A binder for this site on 5-formyltetrahydrofolate cyclo-ligase from Bacilli faces a mixed chemical problem. Lysines and arginines lie beside aromatic and aliphatic side chains and a glycine-rich loop, so charge, shape and backbone hydrogen bonding all have to be accommodated by one small protein, here a 69-residue helical minibinder. All structures and binding effects described here were computed, and none was measured.

Target sequence: MREEKQLLRRQMKDKLNQLTPDQKQTIEQRLYEKLWHNDSWKAAKSIGITISQGYEWDTTPIIKKAWEQGKQVVVPKCFPKEKQLVFYQLNDFQQLESVYYGLLEPNPETSEKVLSNQIDLLLVPGLVFDKNLYRIGHGGGFYDRYLTSYDGKTISLIWREQLIEHIATKPYDIPVDDLLIDS

Starting binder: DDYYSEEFDEFFDKLYDAVLLYAYRNMDRDDYDDLEDFLNSPEGRQAAYDYYKEGGDPYNVEEFLDRVQ

In silico complex, binder last:
């Protein structure tokens, strides 16, 4: 951890939390439109995506759109002791259960596990991104670990305020393939 | 003596999982790894025990973390 990254993370969370519901929705709608017209989205038969919380861009409309288009949707469950994300097929929001801190995750007992090589496009969350497509997130490095063995496409949806010139990186940081930016 | 009890072991397991899920959502990789290392250390286990003896809630992670900062 570095004090600089903690400050950037705190500052960005503050900016995102200061968006009014109308401002947030306007940004989200523009991001969704960019996503629908993205070639990797159009080609993907299987989409990996988080269940959003709080200030994060709302992923519910993306999940519904994927289902409308006949795409498989897979969502992660965190296994902290193993430092692992495991993705499960989501056919219905009722498969989700609330775990600690209101985090919604698929119930492994009622959900089918999906391997990384079966996911065509992964929508990767993050707070701050740079022009080399690296990110500062709040996922404990779990996406960087997952991306080590993931060979599909990665995209992040961002507001222009989330983009900065440079993020100090470590050898284990993995950039996303593309950013869709609302400017 | 309570330090080695089954009751504290169960409390510690709950706290451990809750803290790491909190860290997953709120911390970067280095901070997550540091917190995990702390929890696996004798100092971390002792801090959890002190919290347990004071009647701490193993699911109130922010209260626990405030104590160890």
């Amino acid at each position: 951890m570095r004090e600089e990254k903690q400050l950037l993370r705190r500052q960005m969370k503050d900016k995102l939390n200061q968006l009014t519901p109308d401002q947030k929705q306007t940004i989200e709608q523009r991001l969704y439109e960019k996503l629908w017209h993205n070639d990797s989205w159009k080609a993907a038969k299987s989409i990996g995506i988080t269940i959003s919380q709080g200030y994060e861009w709302d992923t519910t409309p993306i999940i519904k759109k994927a289902w409308e288009q006949g795409k498989q949707v897979v969502v992660p469950k965190c296994f902290p002791k193993e430092k692992q994300l495991v993705f499960y097929q989501l056919n219905d929001f009722q498969q989700l259960e609330s775990v600690y801190y209101g985090l919604l995750e698929p119930n492994p007992e009622t959900s089918e596990k999906v391997l990384s090589n079966q996911i065509d496009l992964l929508l990767v969350p993050g707070l701050v991104f740079d022009k080399n497509l690296y990110r500062i997130g709040h996922g404990g490095g779990f996406y960087d670990r997952y991306l080590t063995s993931y060979d599909g496409k990665t995209i992040s949806l961002i507001w222009r305020e989330q983009l900065i010139e440079h993020i100090a990186t470590k050898p284990y940081d993995i950039p996303v393939d593309d950013l869709l930016i609302d400017s | 003596d309570d330090y080695y009890s089954e009751e504290f072991d169960e409390f510690f397991d709950k706290l451990y999982d809750a803290v790491l899920l909190y860290a997953y959502r709120n911390m970067d990789r280095d901070d997550y790894d540091d917190l995990e290392d702390f929890l696996n250390s004798p100092e971390g286990r002792q801090a959890a025990y002190d919290y347990y003896k004071e009647g701490g809630d193993p699911y109130n992670v922010e209260e626990f973390l405030d104590r160890v900062q």

Each candidate was made from, and compared with, the best design at that point, called the parent.

## Candidate 1: N26L

Binder Asn26, at the end of helix 1, formed a backbone-to-backbone hydrogen bond with target His138. Changing it to leucine was predicted to be deleterious, and the binder could no longer be placed reliably. Leucine has the same backbone groups, so that bond alone does not explain the result; asparagine may better support the local conformation where the helix ends.

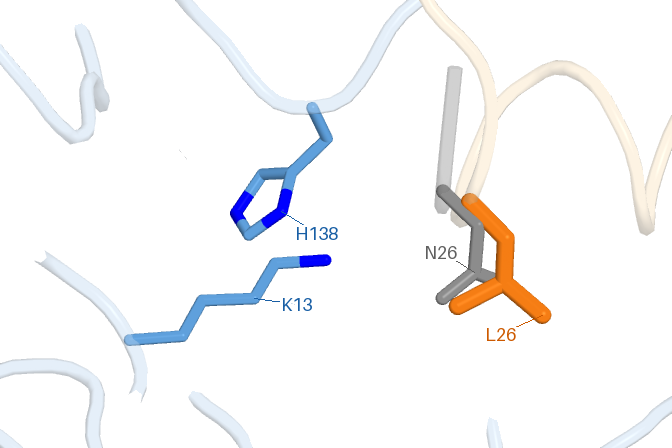
N26L near target Lys13 and His138, with the old side chain gray, the new one orange and target residues blue. Throughout, dashed lines are the polar contacts of just the one model drawn; some don't hold up in repeat predictions, and the text doesn't count them.

## Candidate 2: Y24R and D31E

Binder Tyr24 lay against target Cys78, Leu85, Leu103, Gly139 and Phe142, with backbone hydrogen bonds to Gly139 and Gly140. Binder Asp31 hydrogen-bonded to target Gln6. With both changed, the modelled interaction got weaker and its geometry became uncertain. A charged arginine plausibly suits this nonpolar pocket poorly, although the two changes were not separated.

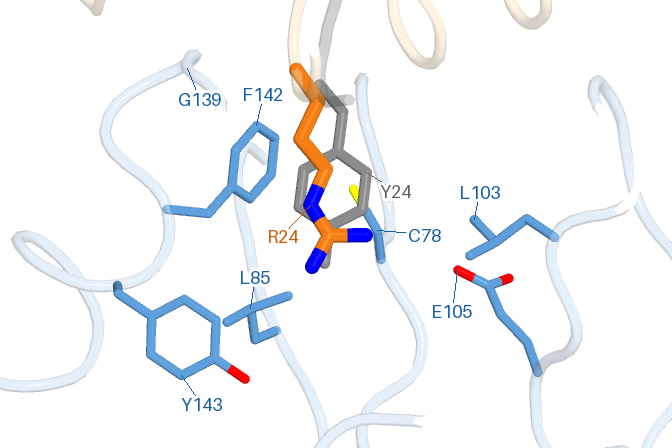
Y24R with target Cys78, Leu85, Leu103, Glu105, Gly139, Phe142 and Tyr143.

## Candidate 3: L20R and L21M

Both binder leucines, in helix 1, rested on target Pro80, and Leu21 also reached Cys78. The pair of changes was predicted to destabilize the complex, and no dependable arrangement emerged. Putting a charge against the proline ring seems the harsher change, but a contribution from methionine could not be excluded.

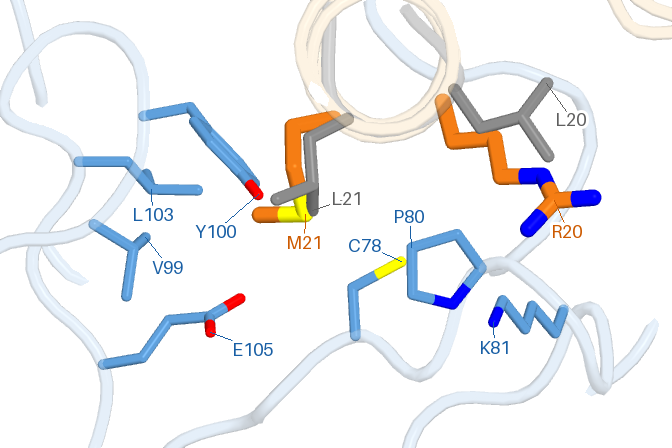
L20R and L21M with target Cys78, Pro80, Lys81, Val99, Tyr100, Leu103 and Glu105.

## Candidate 4: R29Q

In helix 2, binder Arg29 contacted target Gly141, Tyr172 and Arg145, bringing like charges close together. Glutamine was predicted to be tolerated, without gain. It only grazed target Gly140 and Gly141. Binder Leu21 gained contact with target Leu103, but backbone bonds to Gly140 and the salt bridge from binder Asp28 to target Arg9 disappeared. Relief of repulsion may have been offset by these losses.

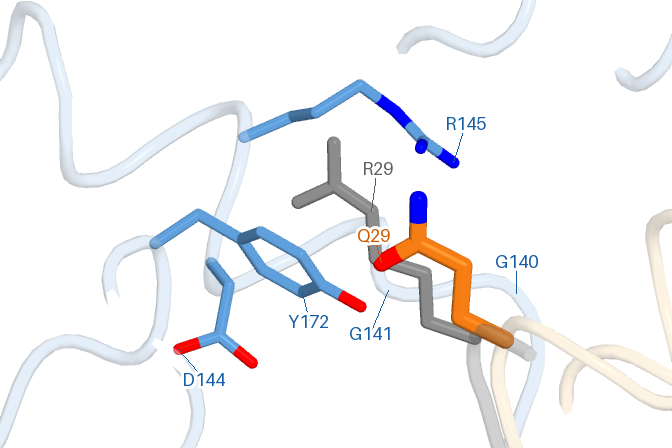
R29Q with target Gly140, Gly141, Asp144, Arg145 and Tyr172.

## Candidate 5: D33Y and V61K

Binder Asp33, in helix 2, formed salt bridges with target Lys83 and Arg145, whereas Val61 in helix 4 had no persistent target contact. Together the changes were predicted to be damaging, leaving the binding mode unresolved. Loss of a carboxylate between two positive groups is a likely cause, though Lys61 might also have disturbed the binder's fold.

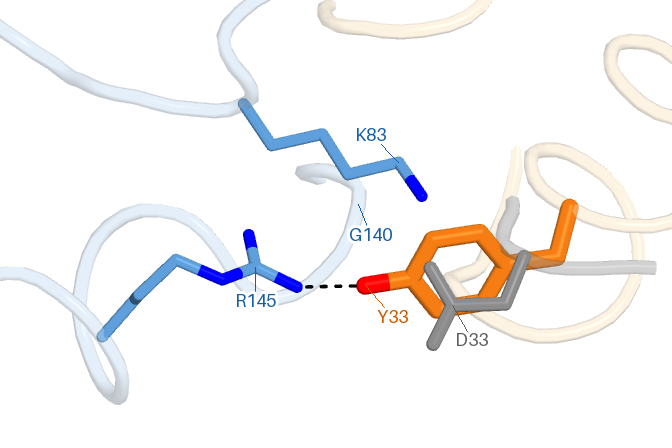
D33Y with target Lys83, Gly140 and Arg145.

## Candidate 6: L21Y

This change concerned binder Leu21 alone, which touched target Cys78 and Pro80. The predicted effect was neutral, and the starting design remained the parent. Tyrosine hydrogen-bonded to the target's Cys78 backbone and to Glu105, and lay against Pro80, Val99, Tyr100 and Leu103. Binder Asp17 also gained contact with target Tyr100. The ring evidently fitted, but the contacts do not explain the absence of a gain.

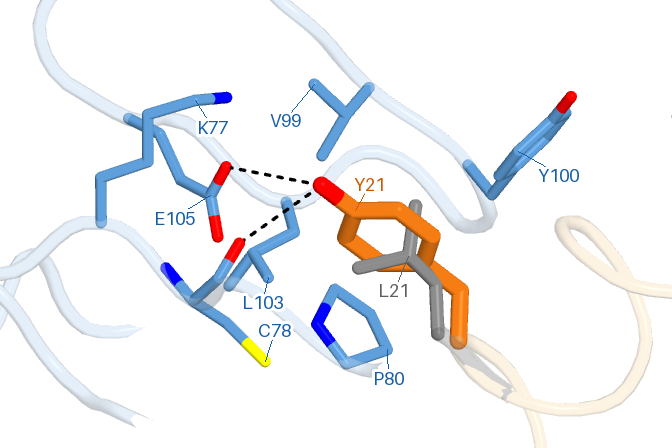
L21Y with target Lys77, Cys78, Pro80, Val99, Tyr100, Leu103 and Glu105.

## Candidate 7: D30Y

Binder Asp30, in helix 2, paired with target Lys170 and hydrogen-bonded to Tyr172. With tyrosine there, the modelled interaction stayed about as strong. Tyr30 found no lasting partner, and the binder shifted: its Asp13 and Asp17 made new contacts with target Lys81, while its Tyr24 lost those with Cys78 and Leu85 and its bond to Gly139. One set of interactions appears to have been traded for another.

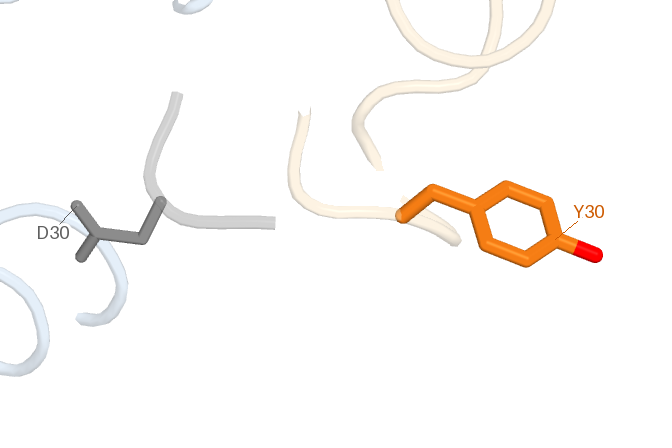
D30Y, with the old binder laid onto the new pose and no target residue close enough to be drawn.

## Candidate 8: E62K

Binder Glu62, in helix 4, only brushed target Tyr101. Reversing its charge was predicted to be neutral. Lysine made no consistent contact, suggesting that the position was too peripheral for its charge to matter much.

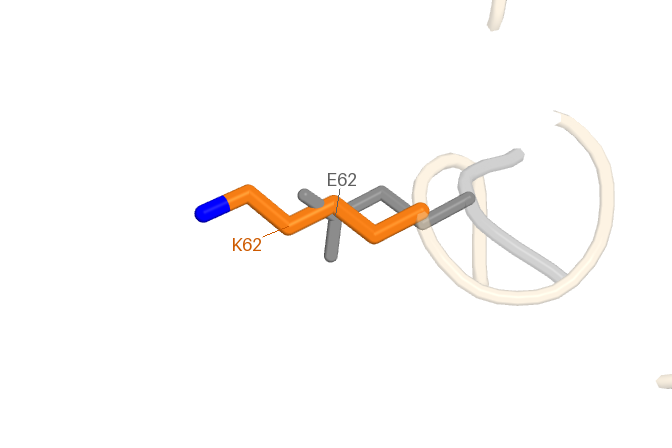
E62K, with no target residue close enough to be drawn.

## Candidate 9: R25K and E36N

Binder Arg25, in helix 1, hydrogen-bonded to target Gln53, lay against Gln53 and Leu103, and formed a salt bridge with Glu56. Binder Glu36, in helix 2, paired with target Lys83. The combination was predicted to be tolerated but brought no improvement. Lys25 kept the hydrogen bond and salt bridge without the packing, while Asn36 scarcely reached Lys83. Either basic residue could apparently serve at position 25, and the ion pair at 36 seemed dispensable.

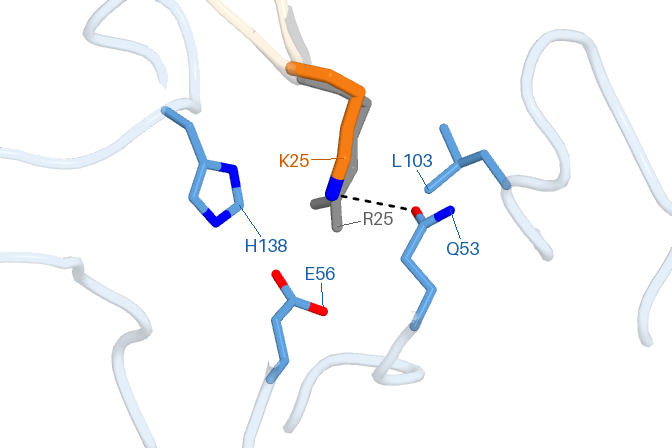
R25K with target Gln53, Glu56, Leu103 and His138.

## Candidate 10: D17L

Binder Asp17, in helix 1, formed a salt bridge with target Lys81. On changing it to leucine, the modelled interaction got stronger, and this candidate became the parent. Leu17 made only marginal contact with target Tyr100, so direct packing hardly explains the gain. Leucine favors helices more than aspartate does and costs less to remove from water, which may have outweighed an exposed salt bridge.

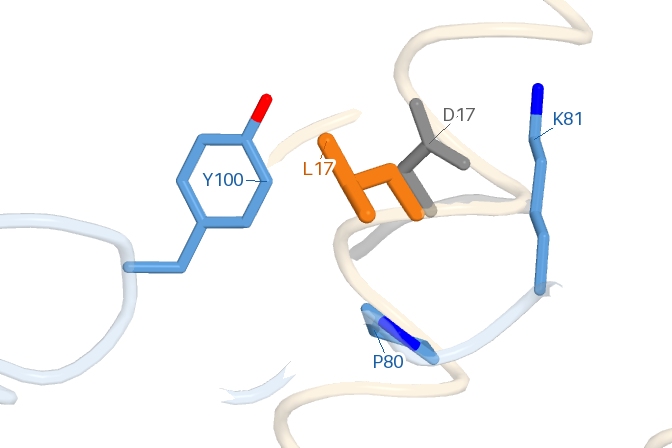
D17L with target Pro80, Lys81 and Tyr100.

## Candidate 11: K53R

Binder Lys53 sat in helix 3 without any regular target contact. Arginine was predicted to neither stabilize nor destabilize the complex. It too stayed clear of the target, consistent with a conservative exchange outside the interface.

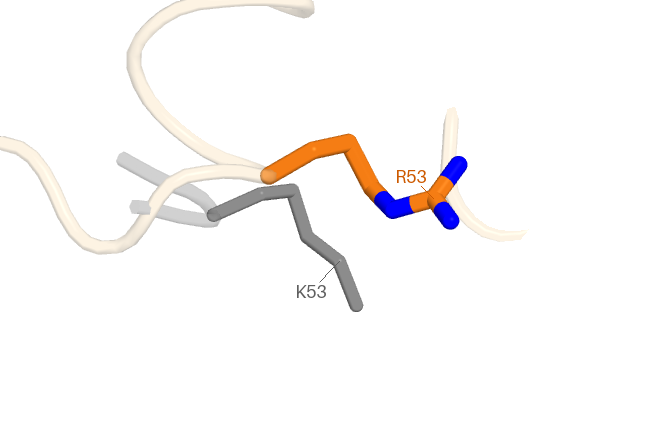
K53R, with no target residue close enough to be drawn.

## Candidate 12: M27V and E36H

Binder Met27, in the loop between helices 1 and 2, made a backbone-to-backbone hydrogen bond with target Gly140, and binder Glu36 paired with target Lys83. Changing both was predicted to be advantageous, and both changes were carried forward.

Val27 retained the backbone bond. His36 lay against target Lys81 and Lys83 and hydrogen-bonded to the Lys81 backbone. Binder Asp31 gained contact with target Arg2, while binder Tyr24 lost packing on Gly139 and Arg25 lost packing on Leu103 and a backbone bond to His138. Histidine may have fitted the lysines more closely, or branched valine may have stiffened the loop; neither was tested alone.

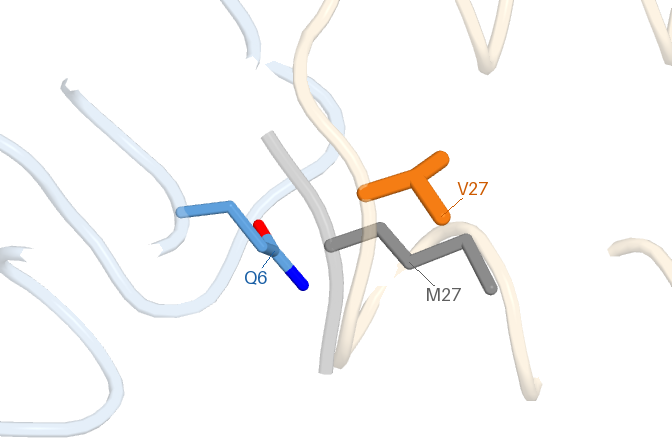
M27V with target Gln6.

## Candidate 13: K14F

Binder Lys14, in helix 1, made glancing contact with target Tyr100. Phenylalanine was predicted to destabilize the complex. The new ring did settle against Tyr100, so the contacts do not account for the loss. Removing a charge from the binder's very acidic surface may have cost more than the ring contributed.

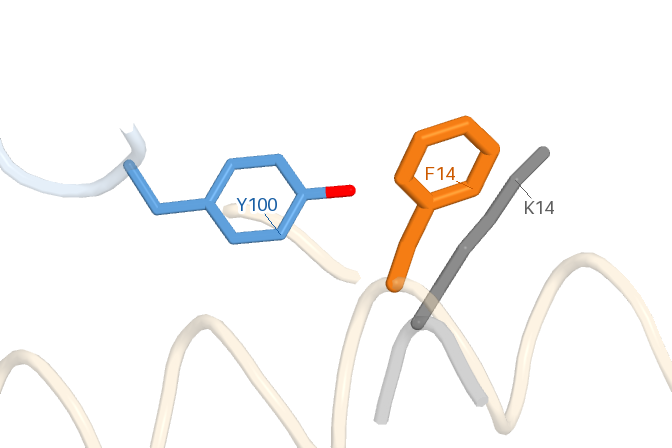
K14F with target Tyr100.

## Candidate 14: Y32L and Y59P

Binder Tyr32, in helix 2, hydrogen-bonded to the backbone of target Pro80 and contacted Pro80, Lys83, Gly140 and Phe142. Binder Tyr59, in a loop, rested on target Tyr100. The modelled interaction got much weaker when both were changed, and no credible placement remained. Leucine lacks tyrosine's hydroxyl and reach, while proline removes an aromatic ring and constrains the backbone. Either or both could have been responsible.

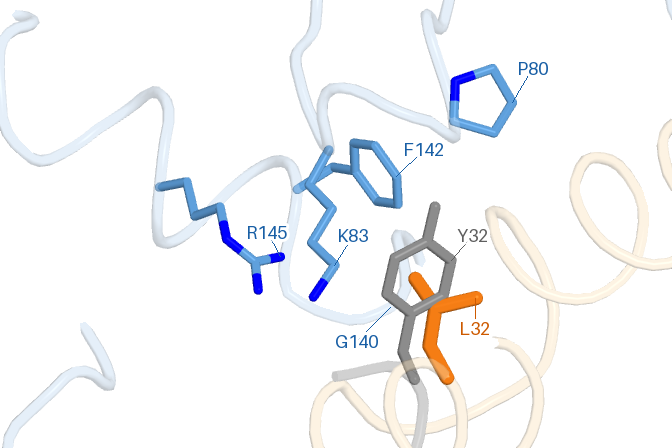
Y32L with target Pro80, Lys83, Gly140, Phe142 and Arg145.

## Candidate 15: L20Q

Binder Leu20 had target Pro80 as its packing partner. Glutamine was predicted to be strongly deleterious, and the binder's position became indeterminate. Together with the arginine in candidate 3, this single change suggests that position 20 needs a nonpolar side chain, whether to cover the proline or to support the binder's own fold.

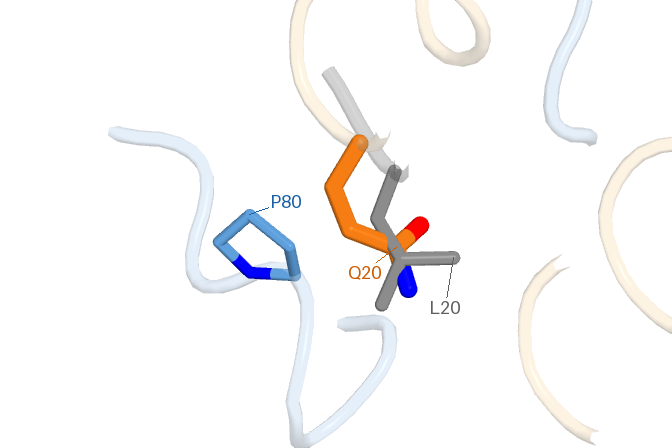
L20Q with target Pro80.

## Candidate 16: D34S

In the current parent, binder Asp34 of helix 2 formed a salt bridge with target Arg2. Serine was predicted to be tolerated, with no net effect. It had no stable partner, and binder Asp30 also lost its packing against Arg2. This ion pair probably contributed little, perhaps because water competes well for both groups.

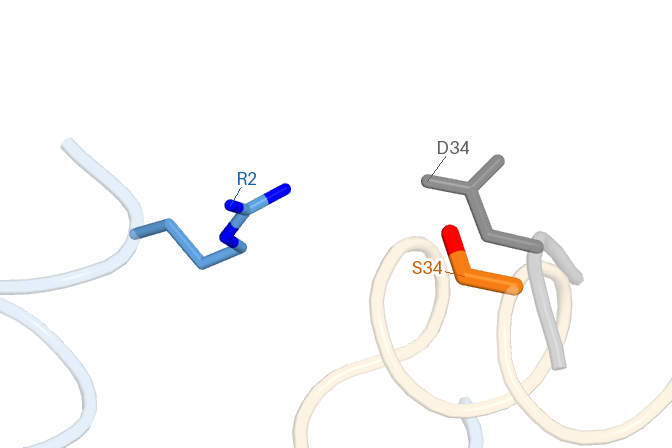
D34S with target Arg2.

## Candidate 17: L21Y

The change from candidate 6 was now made in a parent carrying D17L, M27V and E36H, where binder Leu21 touched target Cys78, Pro80 and Tyr100. It was predicted to be beneficial and was carried forward.

Tyr21 again hydrogen-bonded to the target's Cys78 backbone and Glu105, and now lay against Cys78, Pro80, Val99, Tyr100, Tyr101, Leu103 and Glu105. Binder Ala18 gained a backbone hydrogen bond with target Tyr101. The intervening changes may have let the ring seat more fully, although which of them mattered is unknown.

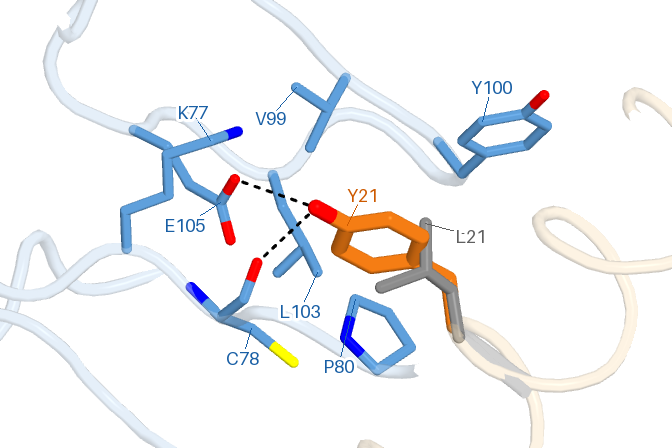
L21Y with target Lys77, Cys78, Pro80, Val99, Tyr100, Leu103 and Glu105.

## Candidate 18: D34E

Binder Asp34, paired with target Arg2, was lengthened to glutamate. The prediction was neutral, and the parent was retained. The salt bridge persisted, while binder Leu17 gained contact with target Pro80 and binder Asp28 with Arg2. As with serine, the side chain at this position seemed to matter little.

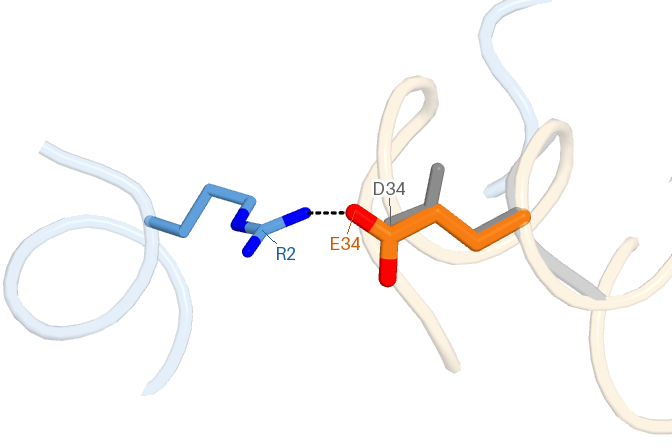
D34E with target Arg2.

## The resulting design

Candidate 17, carrying D17L, L21Y, M27V and E36H, was the best overall. Its modelled interaction was far stronger than that of the starting design, and its interface was predicted with confidence.

Final binder: DDYYSEEFDEFFDKLYLAVLYYAYRNVDRDDYDDLHDFLNSPEGRQAAYDYYKEGGDPYNVEEFLDRVQ

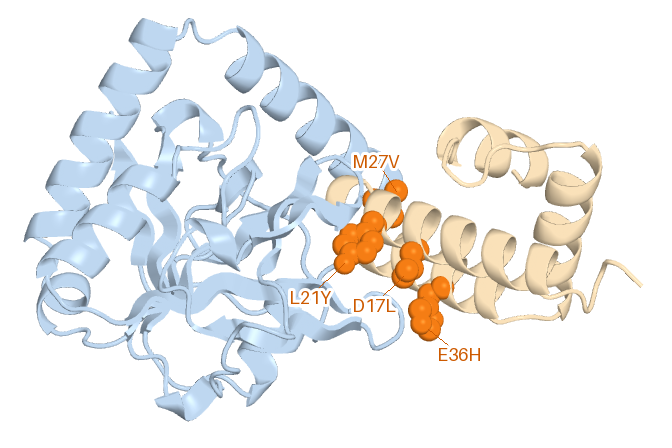
The whole final complex, with the target pale blue, the binder pale orange and side chains that differ from the start as orange spheres.

## What the predictions favor

The predictions favored a largely nonpolar face on binder helix 1, with leucine at 20 against target Pro80 and leucine rather than aspartate at 17. Tyrosine at 21 combined packing with hydrogen bonds to the target's Cys78 backbone and Glu105, but helped only alongside the other retained changes. Asparagine was preferred to leucine at 26, and valine at 27 with histidine at 36 was favored as a pair.

On the evidence of paired changes, the predictions also favored keeping binder Tyr24 in the pocket formed by target Cys78, Leu85, Leu103 and Phe142, Tyr32 near Pro80 and Phe142, Tyr59 against Tyr100, and Asp33 between Lys83 and Arg145. Either arginine or lysine at 25 could meet target Gln53 and Glu56. Binder positions 29, 30, 34, 53 and 62 accepted the changes tried without predicted gain.

The predictions argued against polar or charged side chains at binder position 20, phenylalanine at 14 and, less certainly, removal of the interface tyrosines or Asp33. Neither an added contact nor an existing salt bridge was in itself a reliable sign of stronger modelled binding.